# A nanobody against a gelsolin-like domain-containing protein from a Thorarchaeota archaeon

Target sequence: MGGEYYTDNITIHRRAITFKGRMTMVHGYEMLDDGSSREVNIGPEALESDKVYCVIDKDGKNVFLWHGKEAGVRRKFVGARNAASIRAEQGMDFRVRPVDQGHEPQSFLKAIAADTT

Starting nanobody, numbered sequentially along the chain: QVQLVESGGGLVQAGGSLRLSCAASGRSISDYFVGWFRQAPGKEREFVAAIFVSVGTTYYADSVKGRFTISRDNAKNTVYLQMNSLKPEDTAVYYCAAVRAASATDLYGGYDYWGQGTQVTVSS

Predicted complex (target, then binder):
């Protein structure tokens, strides 16, 4: 579930995450500079060079921490902290695995390809 | 509990190099951010570099980028700071510090465990 927040310009009270009952399945999280994250559809063409994403691979017991090659230090820190928190929630038999843009292992590619179910 | 012991400090000429070690005991630091901080006499302690040990992601203060490299050796439960191109301004007591990564809220502070420090003196 998303958190509530206030902005001076536009108030967005909730993130609508209805993926269990919808055709769109979201298994990835984009890391934002303010420390929060948002659920996103993850595929090879959706990964942007200035972004950081976390992807949960339950079958392989991985939390992938994908770094875009142009990602700033704040997004990389937010990603690392959030990946550690996700691991704690999933179970300590999970591993946080860094993945650099352009050097994606097959296990990562399989995890983001399987999101369509 | 985590205990941290720094070593590798000393006197070195400007332009020289030193490698600091932060040896951890009590438990594995793989789930931790480990950082290096320094404090010169009369100045506040300042952030130097940090690493998320299990992942290997590194972070540096602008003043040391390109000159210092933080690294780890998981088998030895140890974090290193390789300091190259040293300047007199790098003279300080260097401390290592650790915080559980899942609990970290600030890269530059909020560390729970601290070593006693090792002196680095850079002569001109």
């Amino acid at each position: 579930m998303g958190g509530e927040y206030y902005t001076d310009n536009i108030t967005i009270h909730r993130r609508a995450i209805t993926f269990k009952g919808r055709m769109t399945m979201v298994h990835g999280y984009e890391m934002l500079d303010d420390g929060s994250s948002r659920e996103v559809n993850i595929g090879p063409e959706a990964l942007e060079s200035d972004k950081v994403y976390c992807v949960i691979d339950k079958d392989g017991k991985n939390v992938f921490l994908w770094h875009g090659k142009e990602a700033g230090v704040r997004r990389k820190f937010v990603g690392a902290r959030n990946a550690a928190s996700i691991r704690a929630e999933q179970g300590m038999d999970f591993r946080v695995r860094p993945v650099d843009q352009g050097h994606e292992p097959q296990s990562f590619l399989k995890a983001i390809a399987a999101d369509t179910t | 509990q985590v205990q941290l012991v720094e070593s590798g400090g000393g006197l070195v000429q400007a332009g020289g190099s030193l490698r600091l070690s932060c040896a951890a005991s009590g438990r594995s630091i793989s789930d931790y951010f480990v950082g290096w901080f320094r404090q010169a006499p009369g100045k506040e302690r300042e952030f130097v570099a940090a690493i998320f040990v299990s992942v290997g992601t590194t972070y540096y203060a602008d003043s040391v980028k390109g000159r210092f490299t933080i690294s780890r050796d998981n088998a030895k439960n140890t974090v290193y700071l390789q300091m190259n191109s040293l300047k007199p301004e790098d003279t300080a007591v260097y401390y290592c510090a650790a915080v559980r990564a899942a609990s970290a809220t600030d890269l530059y502070g909020g560390y729970d465990y601290w070593g006693q420090g090792t002196q680095v003196t850079v002569s001109s």

All structures and mutation effects described here come from computer prediction, and none has been measured.

## The binder's loops along the target helix

Q: What is the expected effect on binding of Thr57Ser with Leu107Lys in the nanobody?

A: They are expected to diminish it, so the starting design remains the reference, the best design so far. There, Leu107 in CDR3 rests against the target's Phe77, while Thr57 in CDR2 only grazes the target's His67. The mutant has no reliably predicted binding geometry. Putting a charge where leucine covered an aromatic ring is the likelier cause, though the two mutations are not separated.

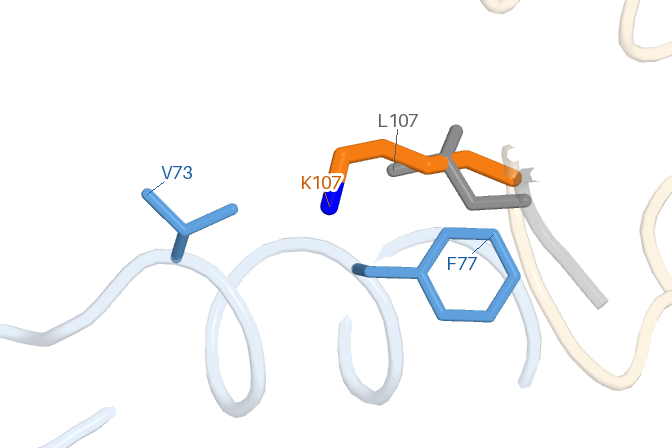
Leu107Lys near the target's Val73 and Phe77, with the old side chain in gray, the new one in orange and target residues in blue. Only one of the repeated predictions is pictured each time, with dashes for its possible hydrogen bonds; a bond that most other predictions lack is treated as absent in the text.

Q: Would a mutant with Phe33Ile and Ala101Leu be a stronger or a weaker candidate?

A: Weaker, the prediction suggests, and the reference stays. Phe33 in CDR1 lies against the target's helical residues Phe77 and Ala80, and Ala101 in CDR3 brushes its Arg81 and Ala84. The mutant cannot be placed with confidence. Isoleucine may cover less of the helix than a flat ring does, or leucine may crowd it.

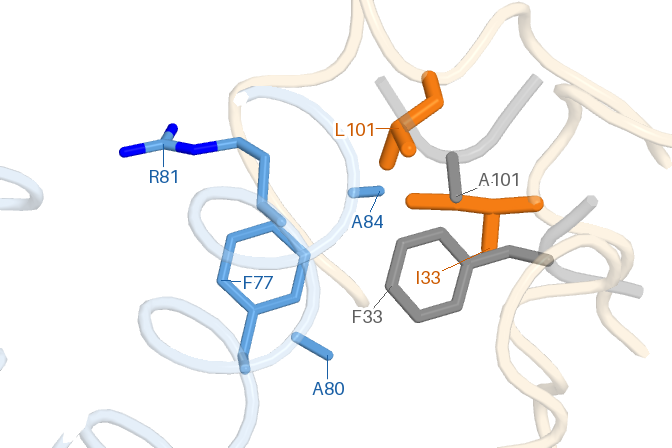
Phe33Ile and Ala101Leu beside the target's Phe77, Ala80, Arg81 and Ala84.

Q: Do Ala102Lys and Asp106Asn leave the binder's affinity intact?

A: No, predicted affinity drops sharply, and neither is kept. Both lie in CDR3, where Ala102 sits against the target's Ala84 and Asp106 just reaches its Phe77. No dependable complex emerges. A long lysine may not fit where a methyl group did, and both mutations make the loop more positive near the target's Arg81.

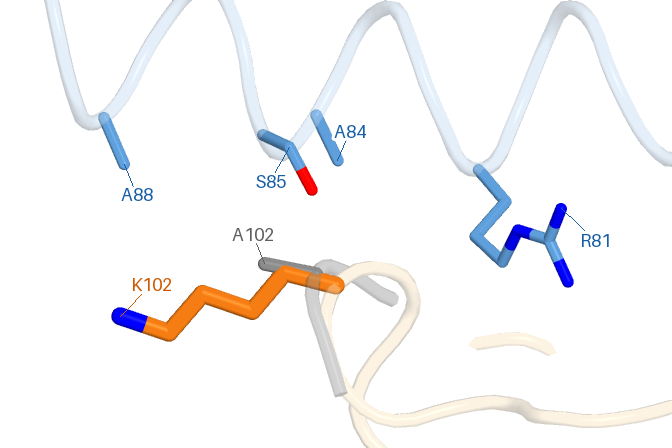
Ala102Lys with the target's Arg81, Ala84, Ser85 and Ala88.

## CDR2 and the aromatic contacts

Q: Could Tyr59Trp give the binder a tighter hold on the target?

A: Yes, a tighter hold is predicted, and this mutant becomes the reference. Tyr59 in CDR2 leans on the target's Lys76 and Phe77. Tryptophan keeps both contacts, extends to the target's Val73 and hydrogen-bonds to that residue's backbone. Its larger ring system and NH donor seem well suited to this end of the helix. Elsewhere, the binder's Ala102 gains contact with the target's Ser85.

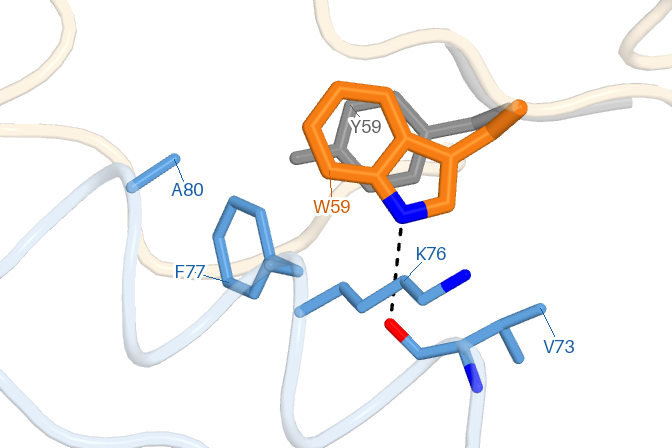
Tyr59Trp against the target's Val73, Lys76, Phe77 and Ala80.

Q: Does Ser54Lys make this nanobody a better binder?

A: No, a far worse one by prediction, so serine stays. Ser54 in CDR2 makes only glancing contact with Val96, on a target strand, yet the lysine mutant has no trustworthy placement. The target's Arg87 is nearby, so repulsion between positive charges is a plausible reason, as is the length of lysine.

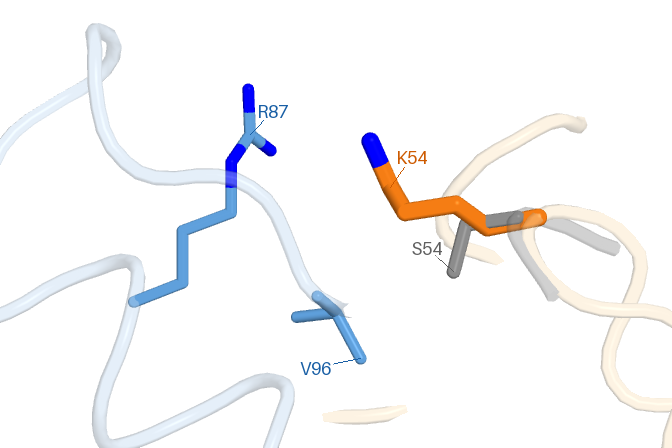
Ser54Lys near the target's Arg87 and Val96.

Q: Suppose someone swapped in Trp59Gln and Ala104Asp. Would that be an upgrade?

A: No, it is computed to be a major downgrade, and the reference is unchanged. Trp59 covers the target's Val73, Lys76 and Phe77, and Ala104 in CDR3 also touches Phe77. The modelled complex becomes uncertain. Glutamine can donate a hydrogen bond but lacks tryptophan's broad surface, while aspartate brings a charge to a hydrophobic contact. Either could be responsible.

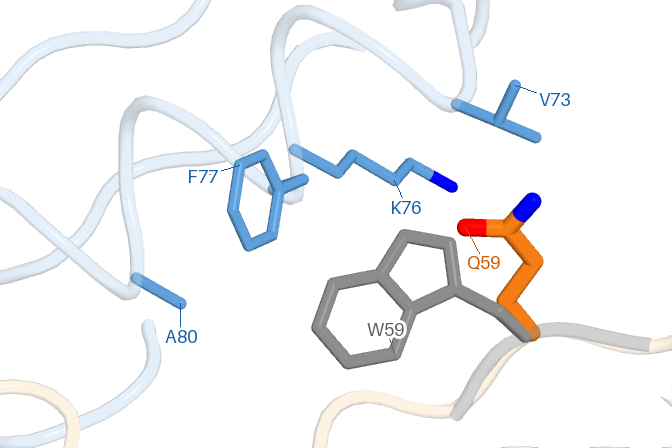
Trp59Gln, with the mutant laid onto the earlier design's pose, beside the target's Val73, Lys76, Phe77 and Ala80.

Q: How are Phe33Lys and Ala104Tyr expected to affect binding?

A: They are expected to diminish it greatly, and both are dropped. In the reference, Phe33 spans the target's Phe77, Ala80 and Arg81, with Ala104 meeting Phe77 too. The mutant yields no convincing arrangement. Lysine replaces a hydrophobic ring with a positive charge beside an arginine, and tyrosine may be too bulky for alanine's space. Their shares of the loss are unknown.

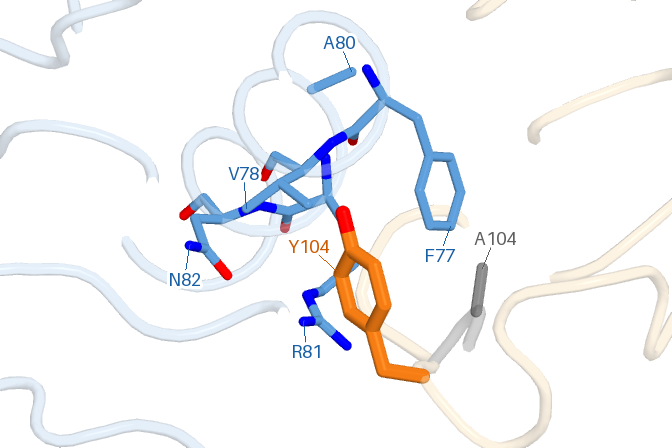
Ala104Tyr, with the mutant laid onto the earlier design's pose, among the target's Phe77, Val78, Ala80, Arg81 and Asn82.

Q: Is a mutant carrying Phe52Leu and Thr105Gln a stronger or a weaker candidate?

A: Weaker, it seems from the modelling, so the reference stands. Phe52 in CDR2 contacts the target's Ala80 and Ala84, whereas leucine reaches only Ala80. In CDR3, Thr105 skims the target's Arg74, Phe77 and Arg81, and its replacement, Gln105, hydrogen-bonds to Arg74 through its own backbone. The binder's Trp59 gains contact with Ala80, but its Ala102 loses the target's Ala84 and Ser85. The new contacts apparently do not make up for the looser fit at that end of the helix.

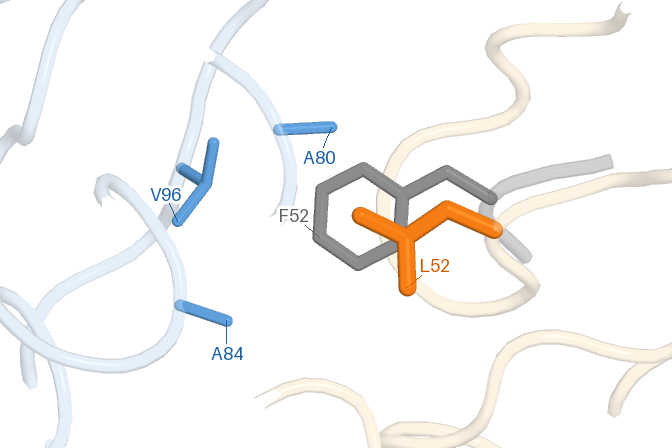
Phe52Leu near the target's Ala80, Ala84 and Val96.

## Near the target's Ala84 and Arg87

Q: Does Ser54Asn leave binding affinity as it was?

A: No, predicted affinity increases, and this mutant is the new reference. Serine only grazes the target's Val96, and asparagine lightly touches both Val96 and Arg87. Such faint contacts do not explain the gain well. Taken with the lysine mutant, the result suggests that this site accepts a modest, neutral polar group more readily than a long, positive one.

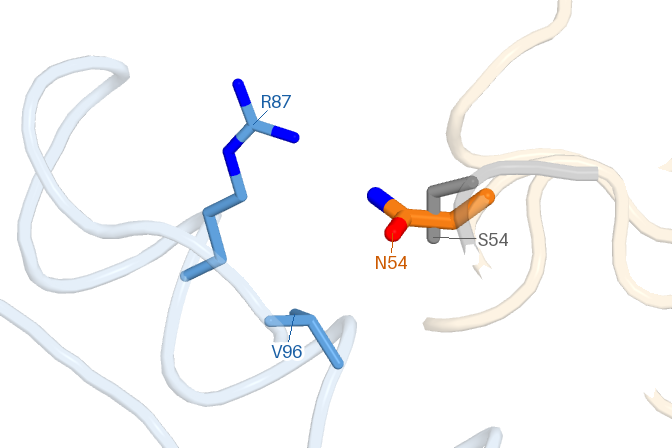
Ser54Asn beside the target's Arg87 and Val96.

Q: Could Ala102Gly tighten the binder's hold?

A: No, the modelled hold is looser, and alanine is retained. Its methyl group fits against the target's Ala84 and Ser85, while glycine merely skirts these two and Arg81. Removing the methyl probably leaves a gap and may make CDR3 more flexible. Since the mutant containing Lys102 also fares poorly, a small side chain seems to suit this position best.

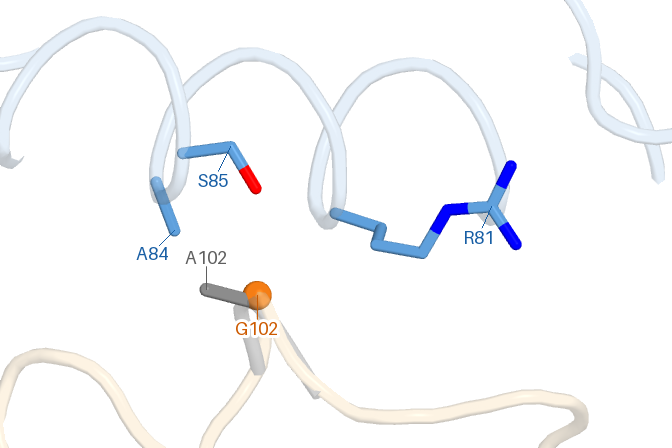
Ala102Gly facing the target's Arg81, Ala84 and Ser85.

## The rings facing the target's Phe77 and Ala80

Q: Does Trp59Tyr, which restores the starting residue, make a better binder?

A: No, it is predicted to make a much worse one, and Trp59 stays. Tyrosine still meets the target's Lys76 and Phe77, but gives up both the contact with Val73 and the hydrogen bond to its backbone. This mirrors the forward mutation and supports the idea that reaching Val73 is what sets tryptophan apart.

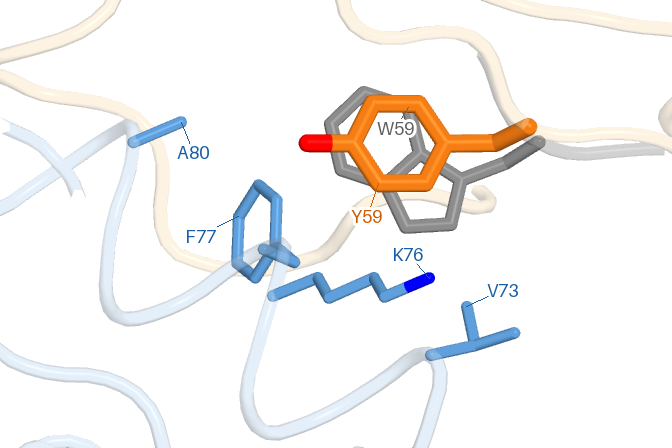
Trp59Tyr with the target's Val73, Lys76, Phe77 and Ala80.

Q: Suppose Phe52Leu were introduced alone. Would that be an upgrade?

A: No, the prediction is a steep downgrade, so Phe52 is kept. The reference ring lies over the target's Ala80 and Ala84, and with leucine the binder has no well-defined position. Alanines leave a shallow helix surface that a broad ring probably fills better. Leucine may thus account for the earlier loss alongside Thr105Gln, although that mutant had Ser54 rather than Asn54.

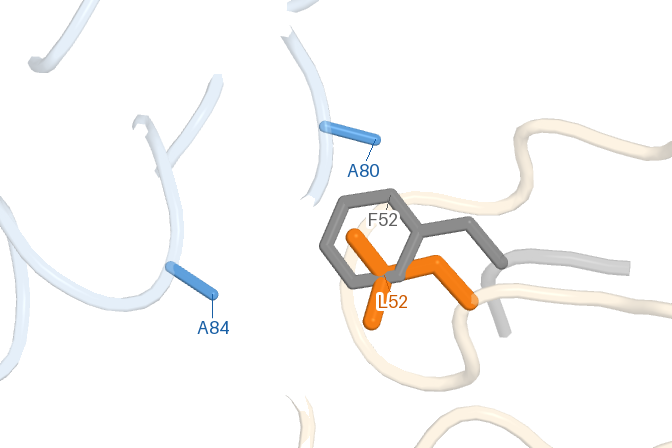
Phe52Leu over the target's Ala80 and Ala84.

Q: What effect is Phe33Leu expected to have on binding?

A: It is expected to diminish binding severely, and the reference holds. Phenylalanine touches the target's Phe77 and Ala80, but leucine keeps only Phe77. Other contacts rearrange: the binder's Phe52 trades Ala84 for Phe77 and Arg81, and the backbone of its Thr105 hydrogen-bonds to Arg74. Meanwhile its Val55 loses the target's Pro98, and Trp59 loses the hydrogen bond to Val73. The ring at 33 appears to keep its neighbours in register, which hydrophobicity alone does not achieve.

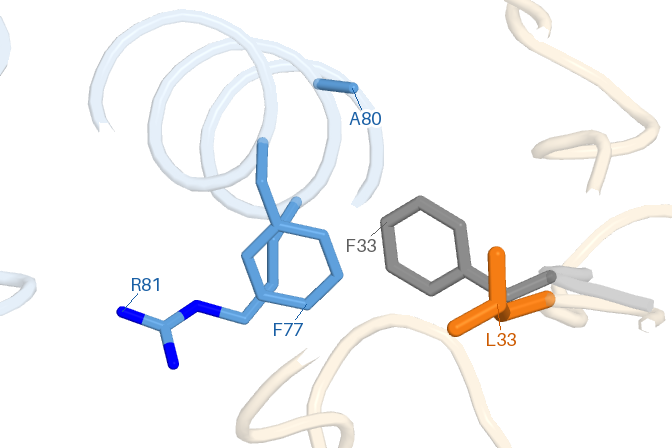
Phe33Leu against the target's Phe77, Ala80 and Arg81.

## CDR1, CDR2 and the target's strands

Q: Would Asp31Tyr with Thr57Val give a stronger or a weaker candidate?

A: Stronger, according to the prediction, and the reference now takes on both. Asp31 in CDR1 forms a salt bridge with the target's Arg87. Tyrosine instead lies against Arg87 and Val96 and hydrogen-bonds to the Val96 backbone. Thr57 by now rests on the target's His67, and valine keeps that contact while adding Lys76. The binder's Phe52 loses Ala84. Extra nonpolar contact and a backbone hydrogen bond plausibly outweigh the salt bridge, but neither mutation can be credited alone.

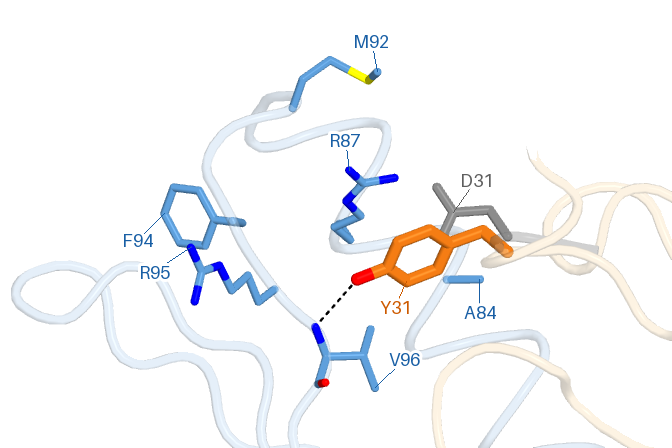
Asp31Tyr among the target's Ala84, Arg87, Met92, Phe94, Arg95 and Val96.

Q: With Tyr31 and Val57 present, does Phe33Leu leave affinity intact?

A: No, computed affinity falls a long way, and the mutation is not adopted. Phe33 covers the target's Phe77, Ala80 and Arg81, whereas leucine scarcely reaches Phe77, and the binder shifts. Its Phe52 moves onto Phe77 and its Val57 onto Ala80 and Pro98, while Tyr31 loses Arg87 and Val96, hydrogen bond included. In both backgrounds, then, shrinking this ring disturbs contacts well beyond its own.

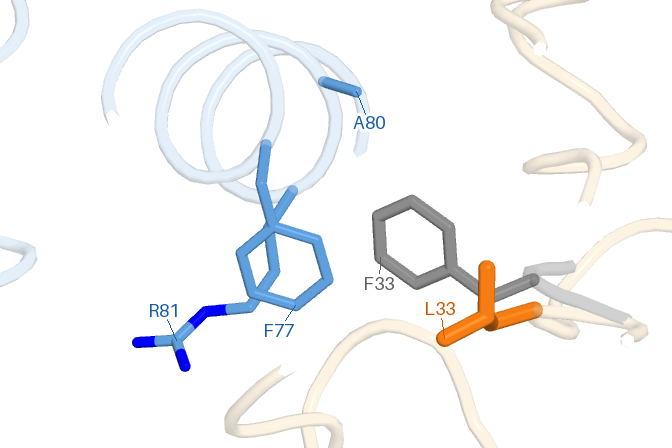
Phe33Leu in the Tyr31 and Val57 background, with the target's Phe77, Ala80 and Arg81.

## What this target wants from a binder

The best design carries Asp31Tyr, Ser54Asn, Thr57Val and Tyr59Trp. It is predicted to bind far better than the start, with a confidently modelled interface.

Final sequence: QVQLVESGGGLVQAGGSLRLSCAASGRSISYYFVGWFRQAPGKEREFVAAIFVNVGVTWYADSVKGRFTISRDNAKNTVYLQMNSLKPEDTAVYYCAAVRAASATDLYGGYDYWGQGTQVTVSS

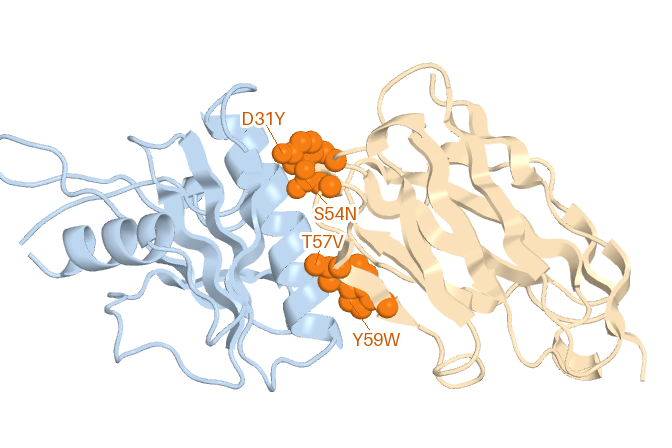
The whole final complex, with the target in pale blue, the binder in pale orange and side chains that differ from the start as orange spheres.

The predictions favor aromatic cover along the target helix. The binder's Phe33 lies over Phe77, Ala80 and Arg81, its Phe52 over Ala80, and its Trp59 over Val73, Lys76 and Phe77, with a hydrogen bond to the Val73 backbone. Single mutations support all three choices. In CDR3, a small alanine is favored at 102, facing the target's Ala84 and Ser85. Ala104 and Leu107 add nonpolar contact with Phe77, though they are only varied alongside other positions.

Toward the target's strands, the predictions favor neutral Asn54 and the pairing of Tyr31, against Arg87 and Val96, with Val57, against His67 and Lys76. The binder's Val55, never mutated, covers Val96 and Pro98.

They disfavor leucine at 33 or 52, tyrosine at 59 and glycine at 102. Added charge around the target's Phe77 also looks risky, and every mutant that brings a lysine to this arginine-rich face is predicted to bind worse, although only Ser54Lys shows this on its own.